The target was an SRPBCC domain-containing protein from a Flavobacteriales bacterium.

Target sequence: MKTSSFKLQVTVHTTPQVIYDLLMDAKKHSALIGSKVKISQKVGGMFEVYDGYAHGVNLQLLPGQRIVQTWRANEAKWPKDHFSSIRFELQAIGKGRTRIVFHHKHVPADLVDNFKSGWREFYWEPLKAMFNT

Starting nanobody sequence, numbered sequentially along the chain: QVQLQESGGGLVQAGGSLRLSCAASGTLSNVHYMGWYRQAPGKEREFVAAINKLGYTLYADSVKGRFTISRDNAKNTVYLQMNSLKPEDTAVYYCAVVLRDAVTRRLVTYWGQGTQVTVSS

In silico complex, binder last:
Amino acid sequence: MKTSSFKLQVTVHTTPQVIYDLLMDAKKHSALIGSKVKISQKVGGMFEVYDGYAHGVNLQLLPGQRIVQTWRANEAKWPKDHFSSIRFELQAIGKGRTRIVFHHKHVPADLVDNFKSGWREFYWEPLKAMFNT
Amino acid sequence: QVQLQESGGGLVQAGGSLRLSCAASGTLSNVHYMGWYRQAPGKEREFVAAINKLGYTLYADSVKGRFTISRDNAKNTVYLQMNSLKPEDTAVYYCAVVLRDAVTRRLVTYWGQGTQVTVSS
Repeated sequence: MKTSSFKLQVTVHTTPQVIYDLLMDAKKHSALIGSKVKISQKVGGMFEVYDGYAHGVNLQLLPGQRIVQTWRANEAKWPKDHFSSIRFELQAIGKGRTRIVFHHKHVPADLVDNFKSGWREFYWEPLKAMFNT
Repeated sequence: QVQLQESGGGLVQAGGSLRLSCAASGTLSNVHYMGWYRQAPGKEREFVAAINKLGYTLYADSVKGRFTISRDNAKNTVYLQMNSLKPEDTAVYYCAVVLRDAVTRRLVTYWGQGTQVTVSS
């Protein structure tokens, strides 16, 4: 199976801690993306986003700084036992703004463009709409 | 296009309550969320509260526990119940509707004209 990795970046006009809390709280995360979220706040805990469309396990949680998770989607092309990984790096850049550096590694290569678009549509656009007014 | 009409602002003493309303009309398909923002003189507009179509809510830390956002889907109206008001809550409050454009799939924000809330000490 071929995999590929990609990096995305966005600037959001709020603090790293606000973004971290939003991504790690089920109700806040659901308010952001517009669909149901279940998420543990513990390393080793599980999460599901988009009504179970995607799920994984929390690998590293550094409040206000970093979130690392395994991640897979319920796509026909996704190999049965394969998990990708995602990482959010939250960097304060002054004036109450945060640069999010996002990595998605070991993605099934045929799905890379779809997930780039999906992260933009369901995460970056709502974050910017909410805070970059 | 979307049109927003805020009401319910005014002058209130500290510790008092106000309820803001925002009626939305026009083309309201694919609403992502409705919400409230505020802007005090000399400050940037800041997020206050949002509610999505599933009823999940998000609040700014400065208003958590004092403000409650709710919606009436039949009337396309969103409300902000503001309790335990403080002079620091004095601002123009703006209603916002964020919807996903069916053609471009981009989020578009529509703003109301704003309603003044003044909290006296």

All structures and binding outcomes described here were predicted by computation, and none was measured.

The first mutant carried R100H in CDR3 of the starting nanobody, which served as the template. The template could not be placed reliably on the target, so its Arg100 had no assignable contacts. When R100H was introduced, predicted binding weakened. The mutant's placement was also uncertain, leaving no structural explanation, and Arg100 was retained.

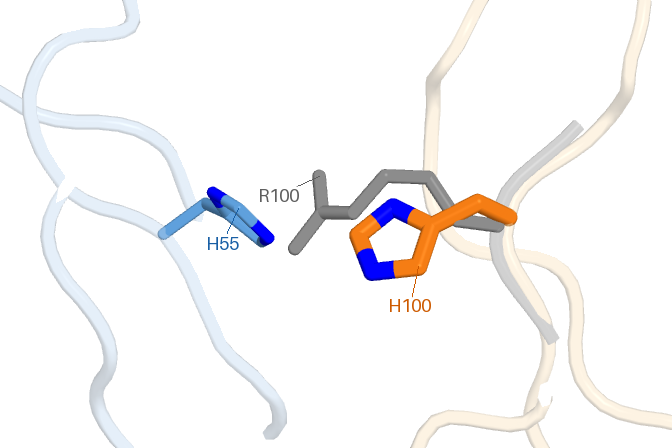
R100H near target His55, with the old binder laid onto the new pose, the old side chain in gray, the new one in orange and the target residue in blue. Only one of the repeated predictions is pictured each time, with dashes for its possible hydrogen bonds; the text goes by what most predictions agree on, which may be fewer bonds.

The substitution R105K exchanged one positive side chain for another in CDR3, where the partners of Arg105 were likewise unknown. Introduced into the binder, it gave a lower predicted affinity. No dependable binding mode emerged with Lys105. Conserving the charge was apparently not enough, and the template was unchanged.

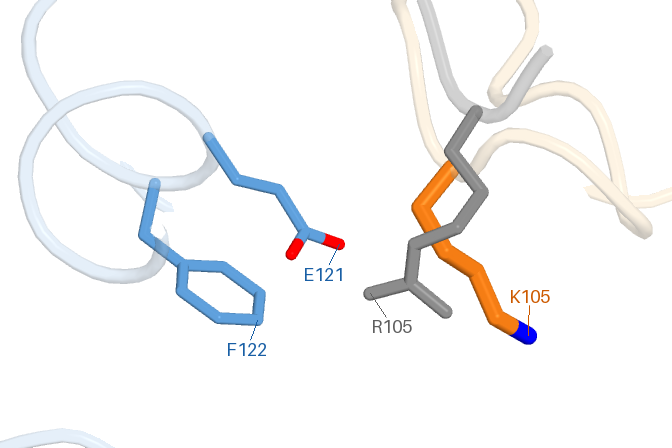
R105K with target Glu121 and Phe122.

In CDR1, S29I replaced a small polar serine, whose contacts were undefined, with a branched hydrophobic residue. The affinity prediction showed a decline from the template. The complex remained too uncertain to suggest a cause, and Ser29 was kept.

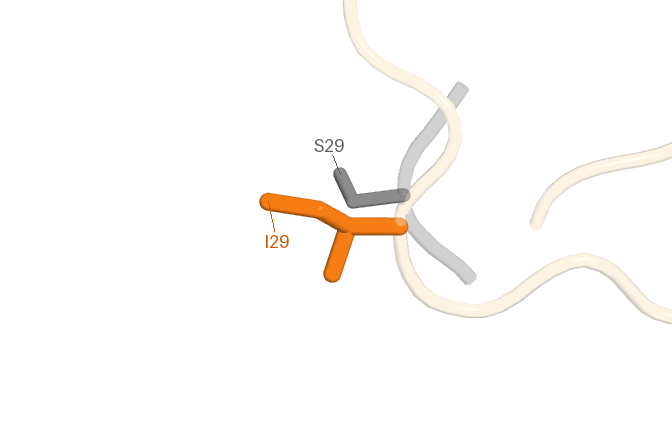
S29I, with no target residue close enough to be drawn.

The substitution Y33F removed the hydroxyl group from Tyr33, another CDR1 residue without established partners. It pushed predicted binding sharply upward. The nanobody now adopted a well-defined position, with Phe33 resting against Ala129 and Met130 on a target helix. These nonpolar side chains probably suited a plain phenyl ring better than a phenol, whose hydroxyl is costly to bury without a hydrogen-bonding partner. The Y33F mutant became the template.

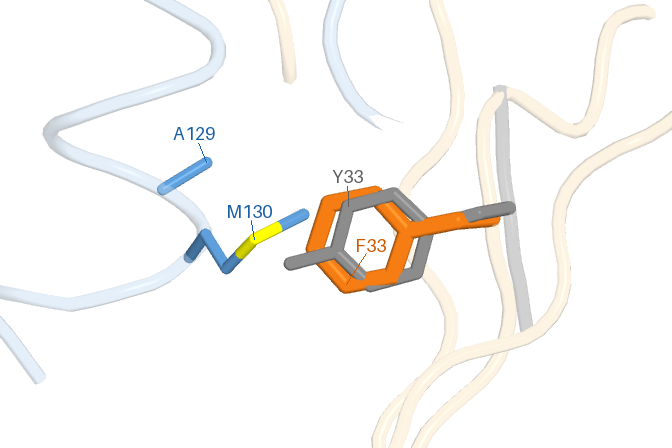
Y33F with target Ala129 and Met130.

The neighboring CDR1 position was changed by H32V. Binder His32 had formed a hydrogen bond to the backbone of target Leu32 and lain against target Ile33. In sum, the substitution was a predicted setback. Val32 made no persistent contact with the target. Binder Asn52 traded its packing against target Ala31 for a hydrogen bond to that residue's backbone, while binder Tyr56 and Arg106 lost their packing against target Lys27 and Glu125, respectively. Valine's short side chain cannot form hydrogen bonds, which probably cost the loop an anchor. His32 was retained.

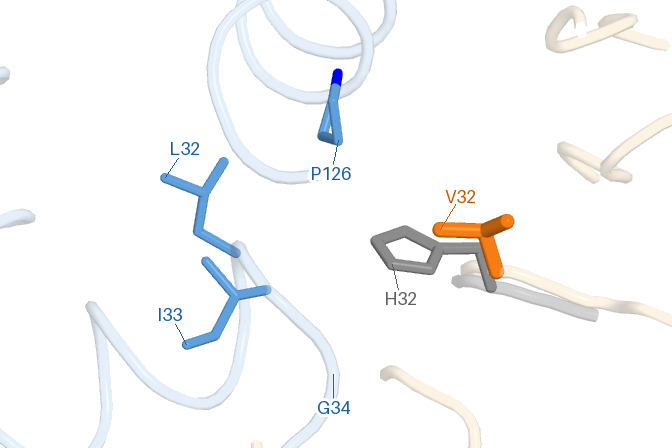
H32V with target Leu32, Ile33, Gly34 and Pro126.

The F33V mutant placed valine in CDR1 where the phenyl ring had met target Ala129 and Met130. Its predicted affinity fell far below that of the template. The nanobody bound in a different arrangement, in which Val33 only grazed target Thr70. Taken with the result for tyrosine, this suggested that the site needed a side chain that was both large and nonpolar. Phe33 stayed.

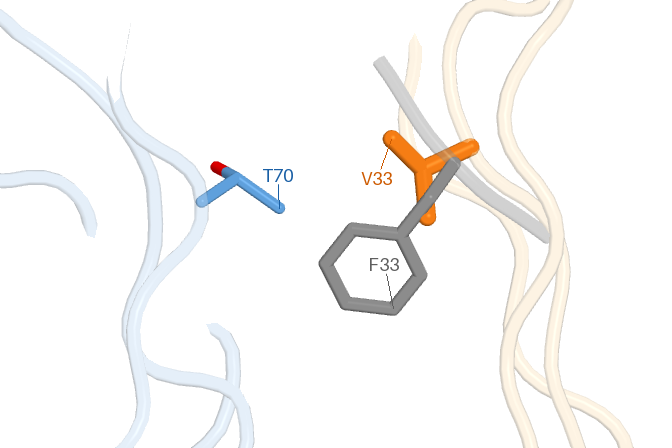
F33V near target Thr70, with the old binder laid onto the new pose.

In CDR3, L107V shortened a leucine that had nestled against target Glu125 and Pro126 and made a hydrogen bond to Glu125 through its own backbone. With this substitution in the binder, predicted binding weakened greatly. The complex could no longer be modelled with confidence. Valine may have lacked the reach to cover this part of the target helix, and it was not carried forward.

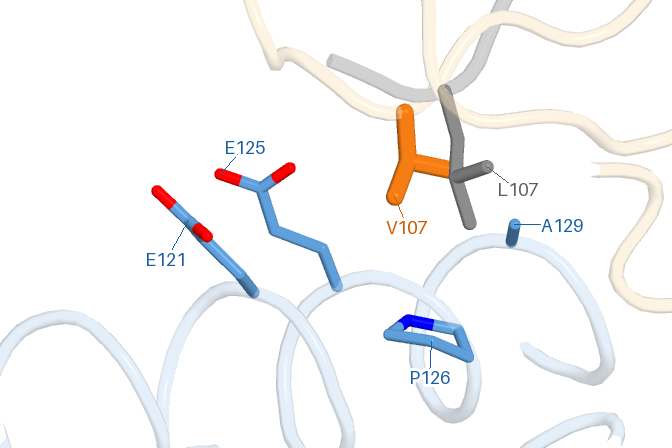
L107V with target Glu121, Glu125, Pro126 and Ala129.

The substitution L107I replaced the same leucine, beside target Glu125 and Pro126, with its isomer. It gave a severely compromised affinity in the prediction. Again the nanobody had no reliable placement. Because isoleucine matches leucine in size, the difference probably lay in shape: branching at the beta carbon could have disturbed both the packing and the backbone hydrogen bond, a problem valine would share. The template kept its leucine.

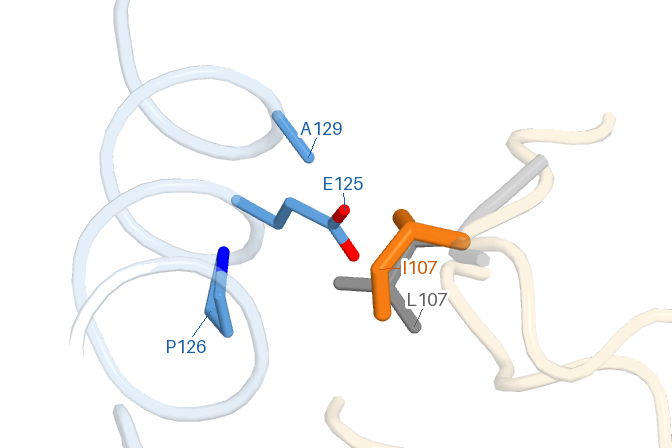
L107I with target Glu125, Pro126 and Ala129.

With L107H, a polar ring took the place of the leucine that had contacted target Glu125 and Pro126. The computed affinity registered a steep decline from the template. No trustworthy contacts could be assigned to His107. Histidine is not beta-branched, so branching alone could not account for all the results here. The position seemed to need leucine's shape and nonpolar surface together, and Leu107 was retained.

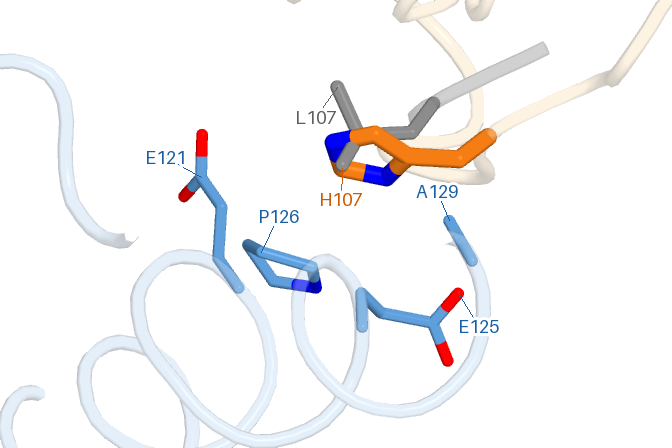
L107H with target Glu121, Glu125, Pro126 and Ala129.

The CDR1 substitution M34N put a smaller, polar residue in place of Met34, which had made no lasting contact with the target. It moved predicted binding upward. Asn34 did not engage the target either, and binder Arg106 lost its packing against target Glu125, so the contacts did not explain the gain. An indirect effect on the adjacent binder residues His32 and Phe33 was one possibility. M34N joined Y33F in the template.

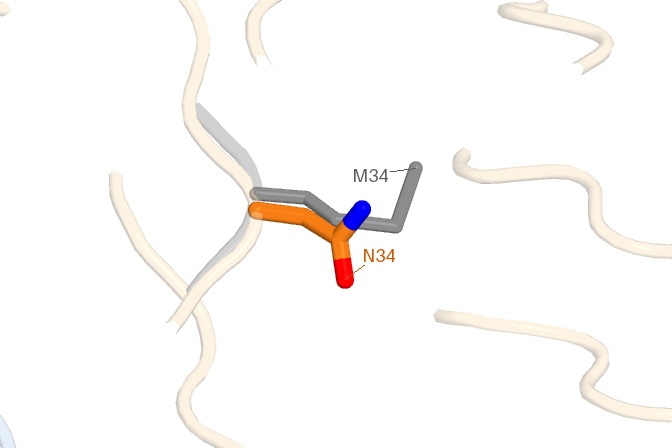
M34N, with no target residue close enough to be drawn.

In CDR2, T57Y enlarged a threonine that had only brushed target Ala31. Overall, the prediction was an improvement. Tyr57 touched Ala31 just as lightly, while binder Asn52 and Lys53 ceased to pack against target Ala31 and Gly34, respectively. These changes offered no clear reason for the benefit. The mutant became the template, which now carried Y33F, M34N and T57Y.

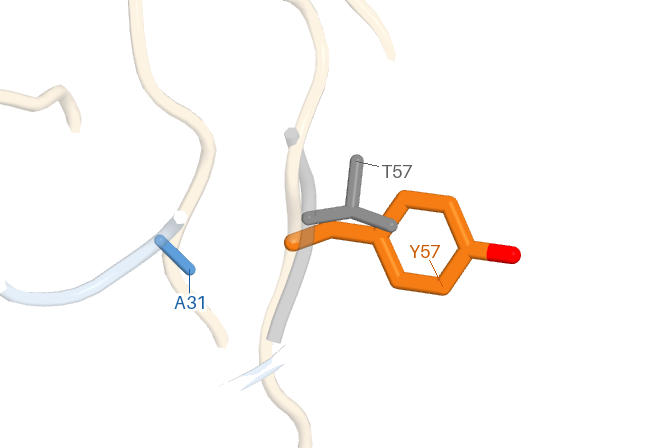
T57Y with target Ala31.

The R105Y mutant had tyrosine in place of a CDR3 arginine that had formed a salt bridge with target Glu121. Relative to the template, its predicted affinity fell sharply. Tyr105 lay against Glu121 but could not pair with its charge. Binder Arg100 also lost its salt bridge to that glutamate, and binder Leu58 parted from target Leu22. Lost charge pairing was the likely cause, although the earlier lysine result, obtained on an uncertain complex, hinted that arginine's reach or guanidinium group mattered too. Arg105 was kept.

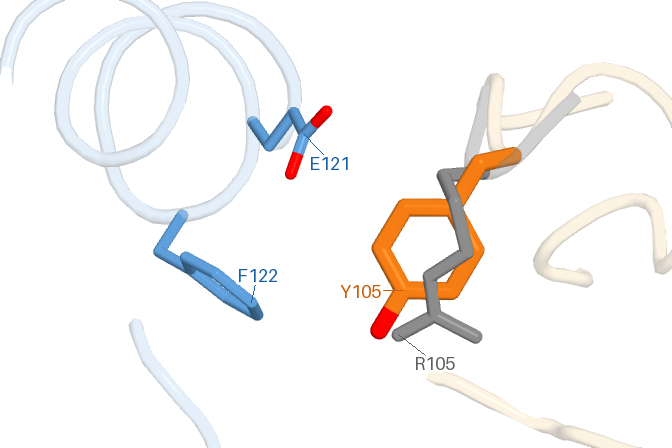
R105Y with target Glu121 and Phe122.

The substitution L54F introduced an aromatic ring into CDR2, where Leu54 had rested on Ser35 in a target loop. Once it was made, modelled binding became much weaker. Phe54 contacted both Gly34 and Ser35 of the target, but binder Asn52 lost its hydrogen bond to the backbone of target Ala31, and binder Leu58 no longer reached target Leu22. The bulkier ring may have displaced the rest of CDR2. Leu54 remained in the template.

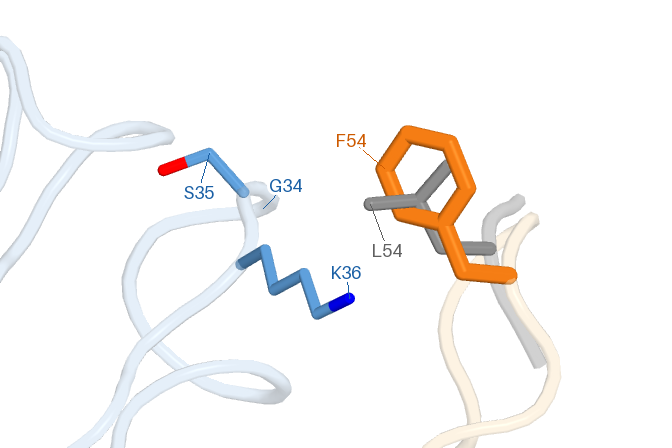
L54F with target Gly34, Ser35 and Lys36.

In CDR3, T109V exchanged a hydroxyl for a methyl group on Thr109, which had no stable partner on the target. The substitution gave a reduced predicted affinity. Val109 made only glancing contact with target Ala129, which did not account for the loss. The threonine hydroxyl may have helped to shape the binder's own loop, and Thr109 was retained.

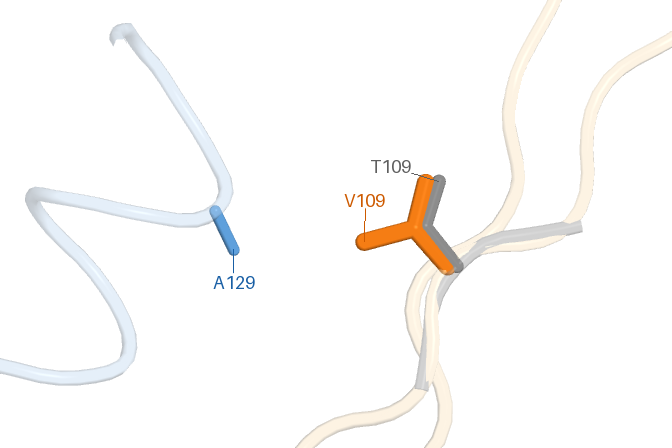
T109V with target Ala129.

The L58W mutant altered a CDR2 leucine that had sat among target Leu22, Lys28, Ala31 and Met130. Its affinity was predicted to show a large decline from the template. Trp58 reached target Val18 and Phe131 and kept the leucine's partners except Ala31. However, binder Phe47 lost contact with target Phe131, binder Tyr56 left target Ala31, and binder Asn52 exchanged its hydrogen bond to the Ala31 backbone for simple packing. The large indole apparently gained its contacts at its neighbors' expense, and it was not adopted.

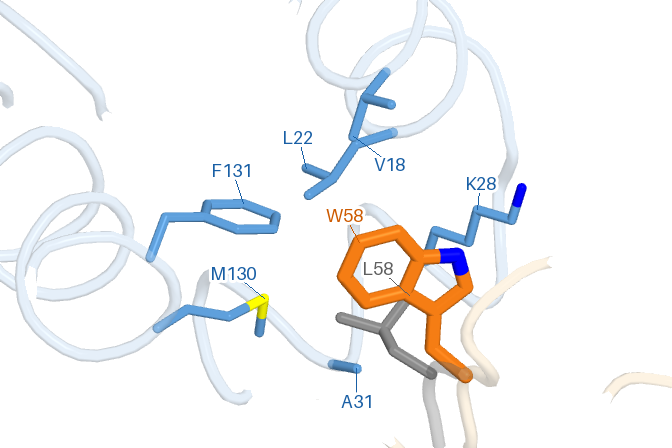
L58W with target Val18, Leu22, Lys28, Ala31, Met130 and Phe131.

The substitution Y57I replaced the CDR2 tyrosine that had skimmed target Ala31. It left predicted binding essentially where it was. Ile57 made similarly marginal contact. Binder Asn52 and Lys53 regained their packing against target Ala31 and Gly34, and Glu44 in the binder framework formed a salt bridge with target Arg97, without net benefit. Since tyrosine and isoleucine both fared better than threonine, a larger or less polar residue may have helped indirectly. The template kept Tyr57.

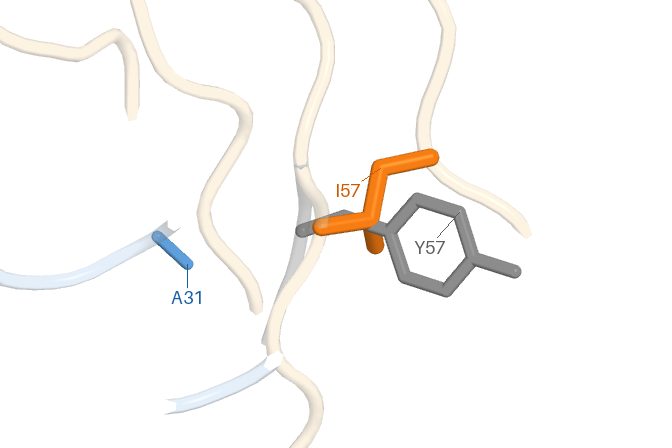
Y57I with target Ala31.

In the R100F mutant, phenylalanine replaced a CDR3 arginine that had held target Glu121 through packing, a salt bridge and a hydrogen bond to the glutamate's backbone. The predicted result was a major setback. Phe100 preserved only the packing, and binder Leu58 lost touch with target Leu22. A phenyl ring supplies neither a charge nor a hydrogen-bond donor. Together with the earlier decline for the shorter, mostly neutral histidine, this suggested a need for a long, positive side chain. Arg100 was retained.

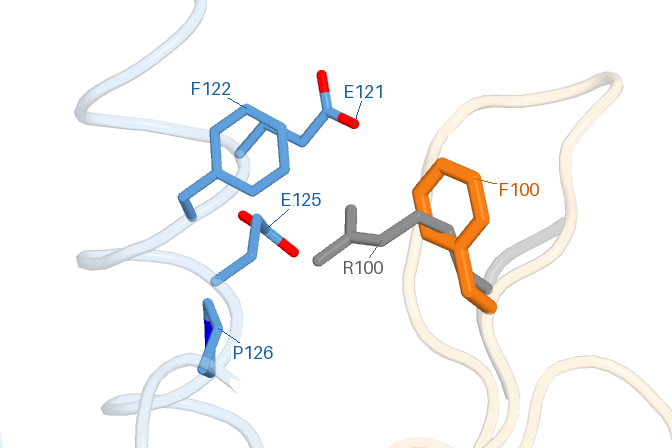
R100F with target Glu121, Phe122, Glu125 and Pro126.

The best design overall carried Y33F, M34N and T57Y. It had a confidently modelled interface and was predicted to bind far better than the starting nanobody.

Final sequence: QVQLQESGGGLVQAGGSLRLSCAASGTLSNVHFNGWYRQAPGKEREFVAAINKLGYYLYADSVKGRFTISRDNAKNTVYLQMNSLKPEDTAVYYCAVVLRDAVTRRLVTYWGQGTQVTVSS

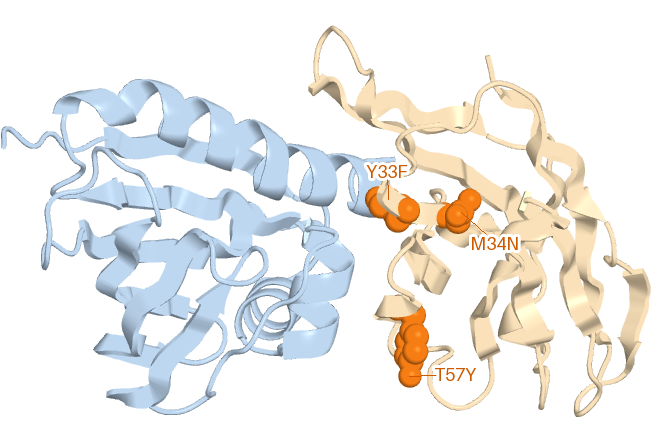
The whole final complex, with the target in pale blue, the binder in pale orange and the side chains that differ from the start as orange spheres.

The predictions favored a binder that fitted nonpolar side chains closely to the target's helices. Binder Phe33 covered target Ala129 and Met130, binder Leu58 sat among target Leu22, Lys28, Ala31 and Met130, and binder Leu107 lay on target Glu125 and Pro126. Binder Leu54 met the target loop at Ser35. The framework residues Tyr37, Phe47 and Trp111 extended the interface over target Met130, Phe131 and Thr133, although they were never varied.

Around this surface, the predictions favored specific polar partners: arginines at binder positions 100 and 105 for target Glu121, and histidine at position 32 for the backbone of target Leu32. In the final model, binder Arg106 also paired with target Glu125, and binder Asn52 formed hydrogen bonds to the backbone of target Ser30 and Ala31. Asparagine at binder position 34 and tyrosine or isoleucine at 57 were preferred for reasons the contacts did not reveal.

The binder changes to avoid, by these predictions, were a hydroxyl-bearing ring or a small side chain at 33, bulky aromatics at 54 and 58, replacement of His32, Arg100 or Arg105, and even conservative substitutions of Leu107. Hydrophobic replacements of Ser29 and Thr109 were also disfavored. Against this target, matching shape and charge counted for more in predicted binding than adding bulk at the interface.